The target is DNA sulfur modification protein DndE from Poribacteria bacterium.

Target sequence: MRLNRIQISEDSRNKLSILKGRTGLLPNVLSRIGLMLSLTEANEPVLDVDTTDGSEFNRFTLMGEWDSLIIALLEERGSVNGMIKDNDTLVKYFRAHLNRGVLLLYSRVKGIEDLVNLLP

Starting minibinder sequence: DFDDDDGEEERRRRRREEELKREAEELLRELRGRPGGSREESRRLVKRIVKIFLSLIRKRIVNN

Computed backbone of the complex, before any changes:
């Protein structure tokens, strides 16, 4: 699997910085939470990520001990929905979910207390 | 007549965390074992896994 480095959009980088201020959590923790939240959404994320000016993450630093779980969930959803056909589409799909996840957190989380109610 | 409440609370927390991790692994196995399952059923399984993940992450955050 060639999913060792993952870029995010500049917009997502900026939102992660704001979320760090709101919550005190590091960007990798926020990214993990956001990505998992995005995987619960019914609609597919937008696959088009057009900037390389954002942040680039090492996958193992980003996912930590949750790497196997997150990848398995991503692959299952993407394969069932026809969004993943090869490694290149897997990378795009991962990135799309990560960017959407950051957006979802940004809209739902104003402080660390809001983490309790992320999934009703 | 020992006061071992701190040790018992710690052991109880670890047991609960291990149970949650085991539940998430079982749900993941169920998700992978039904590649032709309905989209709604798959989403329900994913939601349960994500809820377990969020519960474990929140506990890690509180302990920092």
């Amino acid at each position: 699997m060639r999913l060792n480095r993952i870029q995010i959009s500049e917009d997502s980088r900026n939102k992660l910085s704001i979320l760090k201020g709101r919550t005190g959590l590091l960007p990798n923790v926020l990214s993990r939470i956001g990505l998992m939240l995005s995987l619960t959404e019914a609609n597919e994320p937008v696959l088009d990520v057009d900037t390389t000016d954002g942040s680039e993450f090492n996958r193992f630093t980003l996912m930590g001990e949750w790497d196997s779980l997150i990848i398995a969930l991503l692959e299952e959803r993407g394969s069932v929905n026809g969004m993943i056909k090869d490694n290149d589409t897997l990378v795009k799909y991962f990135r799309a979910h990560l960017n959407r996840g950051v957006l979802l957190l940004y809209s739902r989380v104003k402080g660390i207390e809001d983490l309790v109610n992320l999934l009703p | 007549d020992f006061d071992d409440d701190d040790g018992e609370e710690e052991r109880r927390r670890r047991r609960r965390e291990e149970e949650l991790k085991r539940e998430a692994e079982e749900l993941l196995r169920e998700l992978r074992g039904r590649p032709g399952g309905s989209r709604e059923e798959s989403r329900r399984l994913v939601k349960r896994i994500v809820k377990i993940f969020l519960s474990l992450i929140r506990k890690r955050i509180v302990n920092n």

All structures and binding effects here are model predictions, so experiments might show something different.

## Variant 1

Problem: What does R39K, in the binder's second helix, do to the starting design?

Solution: Predicted binding is essentially unchanged. Arginine only grazes target N81, and lysine does the same. Exchanging one long, positive side chain for another seems to matter little at the edge of the interface. The starting sequence remains the working design.

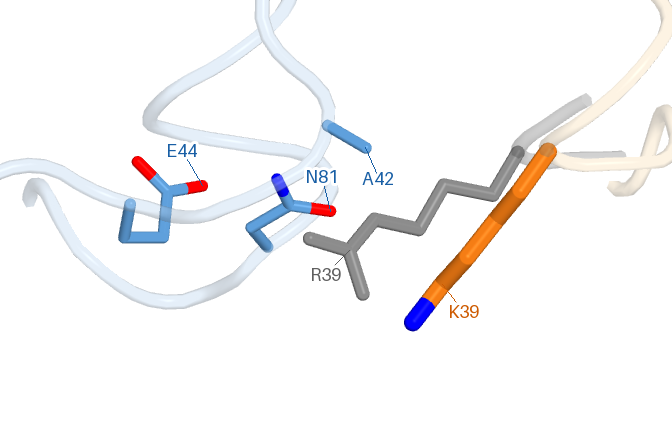
R39K is shown with the old side chain in gray, the new one in orange, and target A42, E44 and N81 in blue. Throughout, dashed lines are the polar contacts of just the one model drawn; only those that persist from model to model count as bonds in the text.

## Variant 2

Problem: How does the binder fare with P35L+I49T+F53I+L54I, which alters the loop and helix 2?

Solution: Predicted binding is sharply reduced, and the edits are dropped. In the working design, binder I49 rests on target L69 and L73, binder F53 on target R32, I33, M36 and W66, and binder L54 on target L118 and L119. Binder P35 has no lasting contact. The variant cannot be placed reliably. Shrinking or reshaping these hydrophobic side chains plausibly spoils their fit, but no single edit can be blamed.

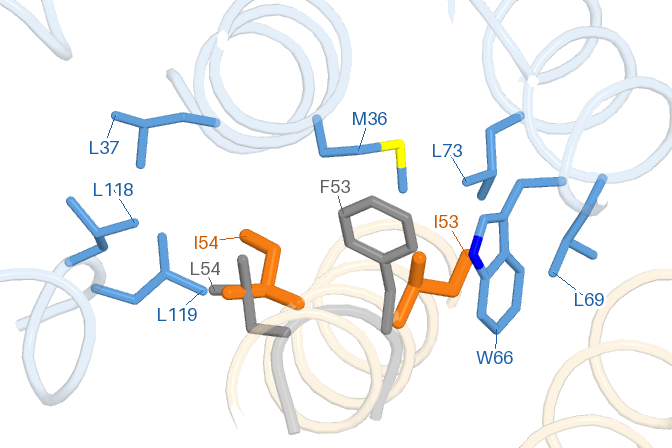
F53I and L54I are shown with target M36, L37, W66, L69, L73, L118 and L119.

## Variant 3

Problem: What follows from R32K+V46E+R58S+R60D, spread over both helices?

Solution: This combination reduces predicted binding and is set aside. Beforehand, binder R32 touches target A72, binder V46 meets target L39, binder R58 lies against target L115 and V116, and binder R60 forms a salt bridge with target E65. The new arrangement is uncertain. Glutamate at 46 may bring charge into a hydrophobic patch, and aspartate at 60 may repel target E65.

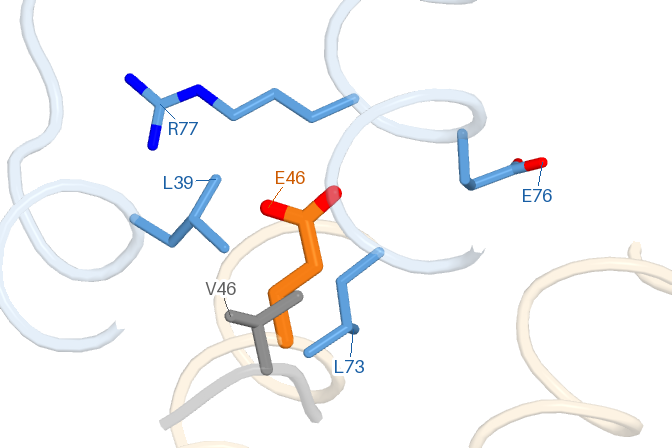
V46E is shown with target L39, L73, E76 and R77.

## Variant 4

Problem: What does R58S, late in helix 2, do alone?

Solution: Predicted binding stays about the same, and the working design keeps R58. Arginine hydrogen-bonds to the backbone of target L115 and leans on L115 and V116, whereas serine only brushes them. These contacts appear dispensable, so R58S alone is unlikely to explain variant 3.

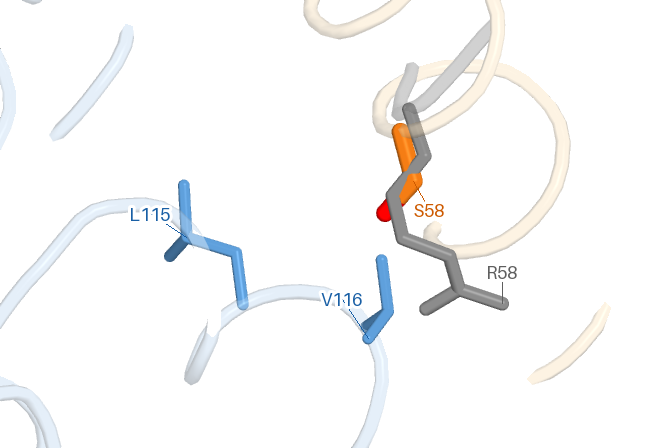
R58S is shown beside target L115 and V116.

## Variant 5

Problem: How does R58A, which leaves only a methyl side chain, compare?

Solution: Again there is no appreciable change in predicted binding, and the edit is not kept. Alanine gives up arginine's hold on target L115 and V116 without finding another partner. This supports the inference that binder position 58 contributes little.

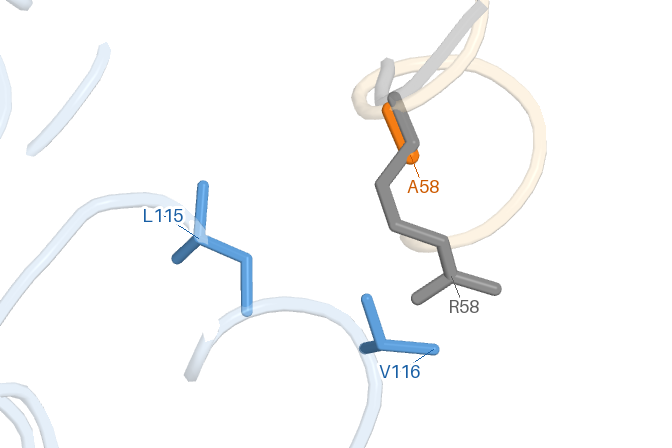
R58A is shown beside target L115 and V116.

## Variant 6

Problem: What is the effect of L28F+R39K+F53L+R58M, across both helices?

Solution: Predicted binding holds roughly level, so the working design stands. Binder F28 extends leucine's contact with target A72 to L69 and L73, and binder K39 meets target V80. Binder L53 keeps target M36 and W66, trading R32 and I33 for L69. Binder M58 loses the hydrogen bond but touches target I33, L115 and L119. Gains and losses may balance, and leucine at 53 is tolerated in this company.

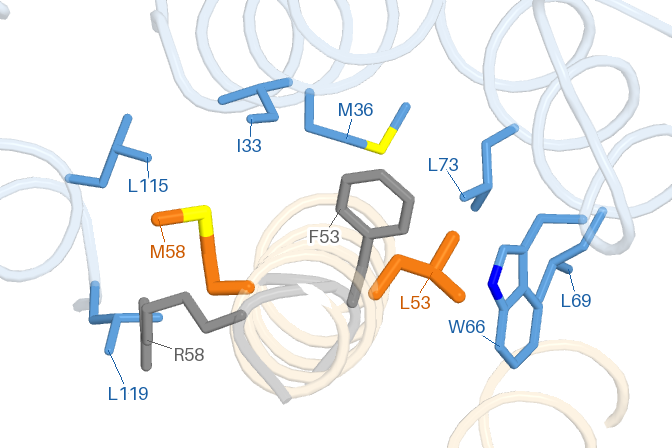
F53L and R58M are shown with target I33, M36, W66, L69, L73, L115 and L119.

## Variant 7

Problem: What happens with R39V+R43E+V50L+F53I, all in helix 2?

Solution: Predicted binding is greatly reduced, and the variant is discarded. It has no dependable modelled placement. The edits remove positive charges near target N81 and A42, and enlarge binder V50, which sits against target M36, T40 and L119. F53I recurs from variant 2, suggesting that isoleucine, branched close to the backbone, may fit poorly beside target M36 and W66. Neither variant isolates it, however.

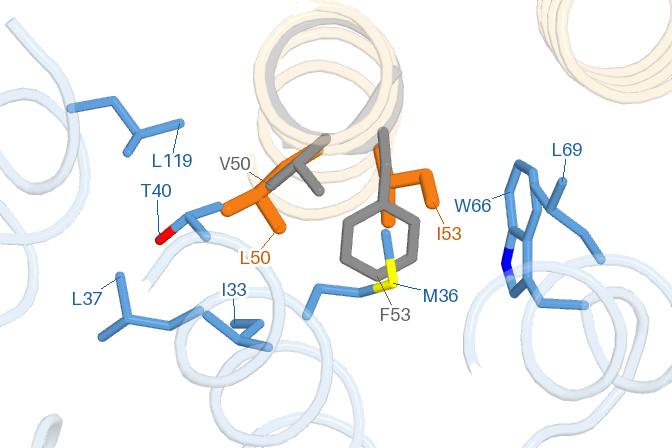
V50L and F53I are shown with target I33, M36, L37, T40, W66, L69 and L119.

## Variant 8

Problem: How does the binder respond to A24L in helix 1?

Solution: Predicted binding is improved. Alanine makes no consistent contact, while the longer leucine reaches target L69. Covering more of this hydrophobic side chain probably accounts for the gain. A24L enters the working design.

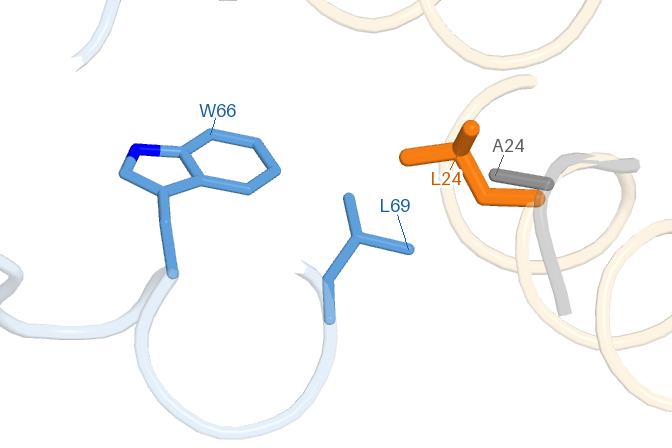
A24L is shown with target W66 and L69.

## Variant 9

Problem: What comes of P35H, in the loop between the helices?

Solution: The edit improves predicted binding and is carried forward. Neither residue at 35 touches the target steadily, so the effect looks indirect. Target E76 gains a salt bridge from binder R34 and a hydrogen bond from binder S42, and binder L24 reaches target W66, while binder V50 and K51 lose some packing. Removing proline's backbone constraint may let the loop and helices settle differently.

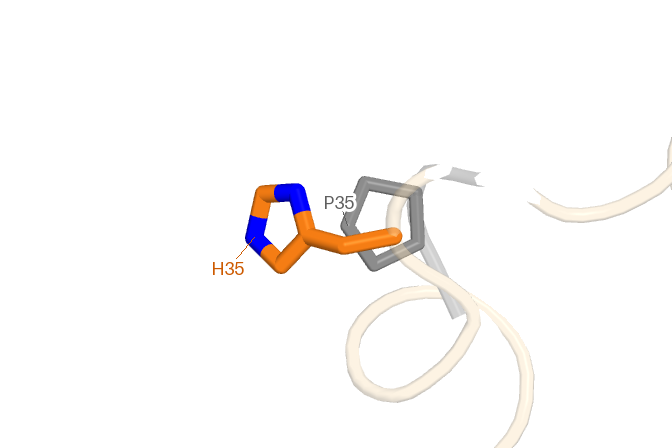
P35H is shown with the old binder laid onto the new pose and no target residue close enough to draw.

## Variant 10

Problem: Where does R34L+R39I+F53Y+L56I, in the loop and helix 2, leave the design?

Solution: Predicted binding is about unchanged, and the edits are not adopted. Binder L34 loses the salt bridge to target E76, and binder I39 loses a hydrogen bond to the backbone of target V80. Binder Y53 keeps target M36 and W66 and adds I33, while binder I56 still meets target W66. The binder shifts, and new packing on target L39 and A42 may offset the lost polar contacts.

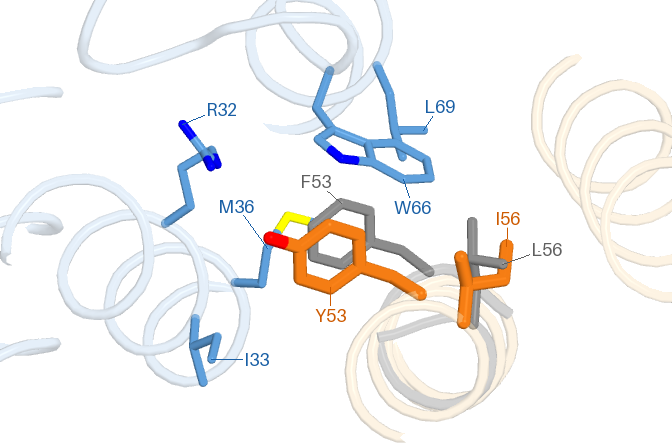
F53Y and L56I are shown with target R32, I33, M36, W66 and L69.

## Variant 11

Problem: What does L28F+S42A+R43S+L54F, involving both helices, do?

Solution: A large reduction in predicted binding follows, so the working design is retained. Binder A42 cannot make serine's hydrogen bond to target E76, and binder S43 loses a faint contact with target N81. Binder F28 adds target S68 and A72, and binder F54 adds target L37, so more contact does not ensure a gain. The missing hydrogen bond, crowding at 54 or the lost salt bridge between binder K21 and target E65 could contribute.

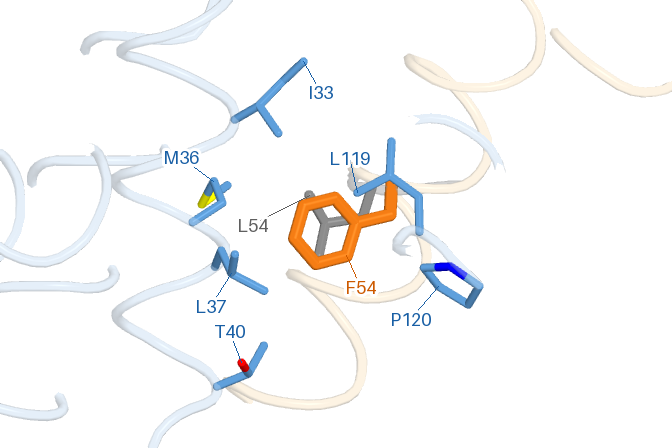
L54F is shown with target I33, M36, L37, T40, L119 and P120.

## Variant 12

Problem: How does R43N in helix 2 fare?

Solution: Predicted binding is much the same, and binder R43 stays. A glancing contact with target N81 gives way to one with V80. The salt bridge from binder K21 to target E65 disappears here too, suggesting that neither its loss nor the removal of arginine is enough to explain variant 11.

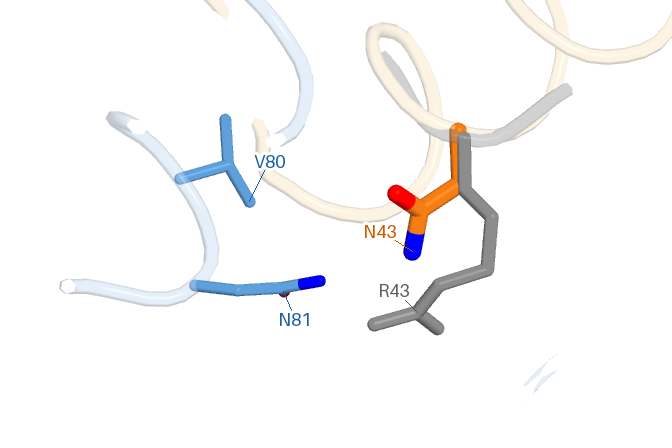
R43N is shown with target V80 and N81.

## Variant 13

Problem: What results from I49A+L56N+R58K+R60Q along helix 2?

Solution: Predicted binding is reduced, and none of the edits is kept. Binder A49 retains target L73 but no longer reaches L69. Binder N56 loses target W66, and binder Q60 loses the salt bridge to target E65. Binder K58 still lies against target V116 and L119. Thinner hydrophobic coverage at 49 and 56 is a plausible cause, although the effects are not separated.

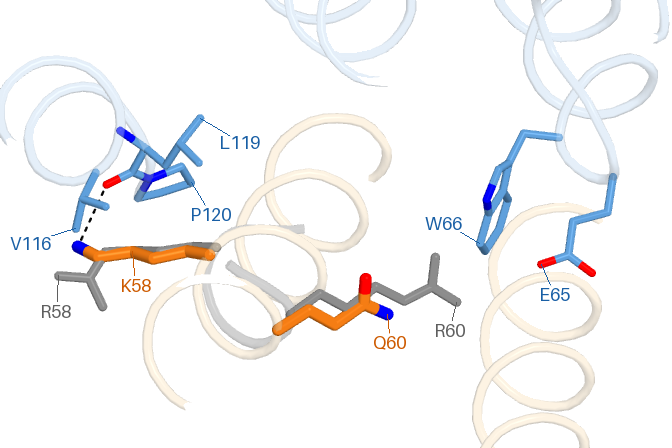
R58K and R60Q are shown with target E65, W66, V116, L119 and P120.

## Variant 14

Problem: What does L56K in helix 2 do by itself?

Solution: It reduces predicted binding, so binder L56 remains. Leucine rests on target W66, whereas lysine finds no stable partner. Binder I49 also loses target L69, and binder R60 its salt bridge, despite new packing by binder L20 and V50. A hydrophobic side chain beside the tryptophan ring probably helps seat this stretch of helix.

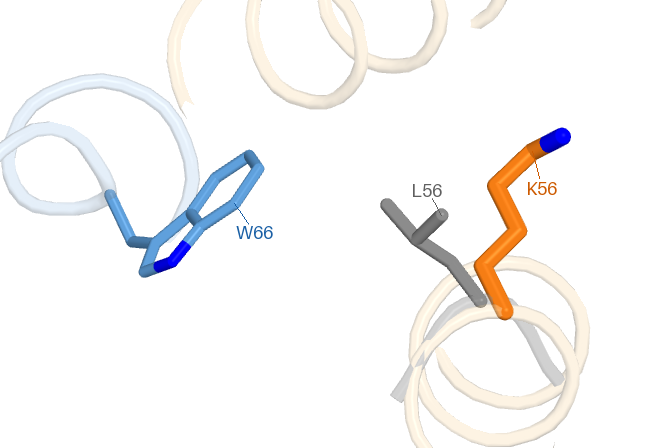
L56K is shown beside target W66.

## Variant 15

Problem: How does D3F+L28F+K47H+K51T, divided between the helices, compare?

Solution: Predicted binding is improved, and all four edits join the working design. Binder F28 spans target S68, L69 and A72, where leucine meets only L69, and binder L24 regains target L69. Binder T51 keeps lysine's contact with target P120, while positions 3 and 47 have no regular partner before or after. Broader packing by helix 1 may help, but L28F also appears in variants 6 and 11 without a gain and cannot take sole credit.

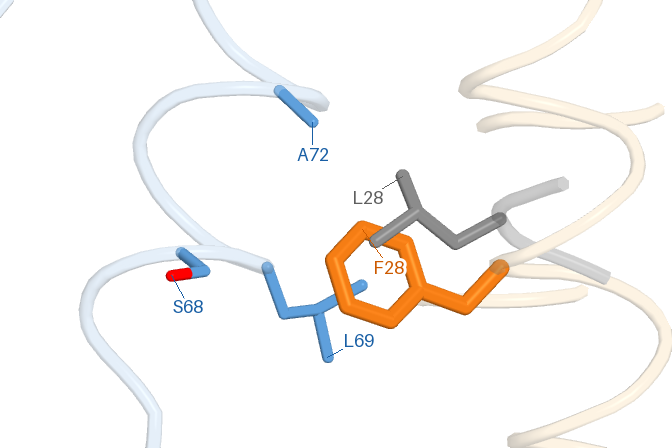
L28F is shown with target S68, L69 and A72.

## Variant 16

Problem: What is the effect of E26R, a charge reversal in helix 1?

Solution: Predicted binding is effectively unchanged. Neither side chain engages the target, which probably explains why either charge is acceptable. The working design keeps E26.

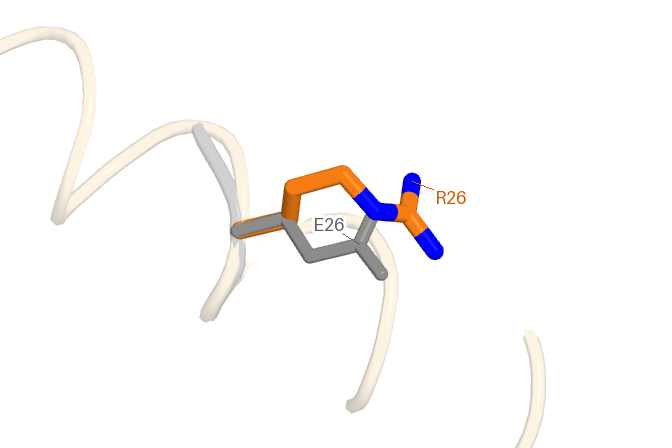
E26R is shown with no target residue near enough to draw.

## Variant 17

Problem: What happens when R32Q removes a charge from the binder's first helix?

Solution: The edit makes no clear difference to predicted binding and is left out. Although binder R32 touches target A72 in the starting design, it has no persistent contact in the working design, and neither does glutamine. There appears to be little to lose here.

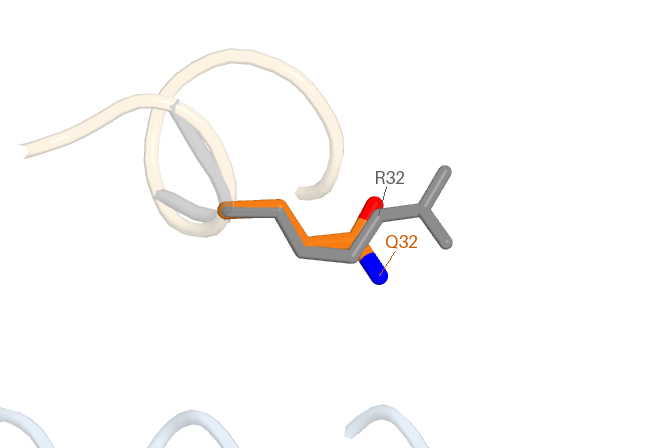
Binder R32Q is shown with no target residue within drawing range.

## Variant 18

Problem: How does the design respond to R60E, near the end of helix 2?

Solution: Predicted binding remains about level, and binder R60 is retained. By now the arginine only skims target E65 and W66, and glutamate makes no regular contact, which may explain the tolerance. Binder R39 also loses its hydrogen bond to target V80, and binder L56 its packing on target W66. The contacts do not explain why that last loss costs so little compared with L56K.

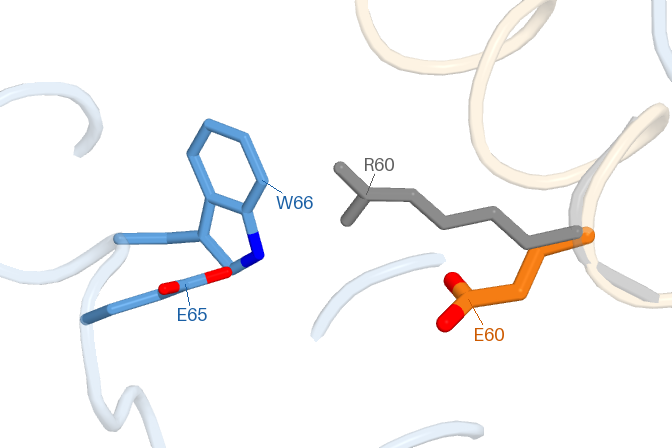
R60E is shown with target E65 and W66.

## The final design

The best design is variant 15, which carries D3F+A24L+L28F+P35H+K47H+K51T. Its predicted binding is greatly improved over the start, and its interface is modelled with confidence.

Final sequence: DFFDDDGEEERRRRRREEELKRELEELFRELRGRHGGSREESRRLVHRIVTIFLSLIRKRIVNN

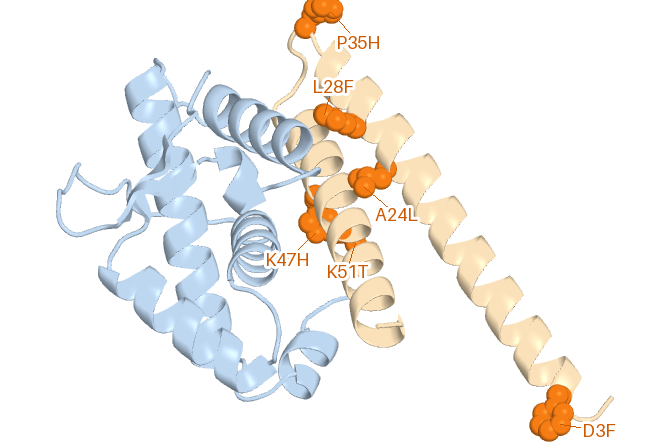
The final complex is shown with the target in pale blue, the binder in pale orange and the side chains that differ from the start as orange spheres.

## What this target wants

The predictions favor a broad hydrophobic face built from both binder helices. On helix 1, binder L24, F28 and L31 cover target W66, L69, A72 and L73, with leucine at 24 supported by a single edit. On helix 2, binder V46 and I49 meet target L73, while binder V50, F53, L54 and I57 cover the region around target I33 and M36. Beside target W66, position 53 accepts phenylalanine, tyrosine or leucine, and position 56 leucine or isoleucine, in the combinations tried.

At the rim, the predictions favor histidine over proline at 35, accompanied by polar contacts from binder R34 and S42 to target E76. Binder positions 26, 32, 39, 43, 58 and 60 tolerate the single edits tried.

The clearest thing to avoid is lysine at 56. Isoleucine at 53, smaller side chains at 49, glutamate at 46 and extra bulk at 50 or 54 also accompany reduced predicted binding, but each is seen only alongside other edits, so its own cost remains uncertain.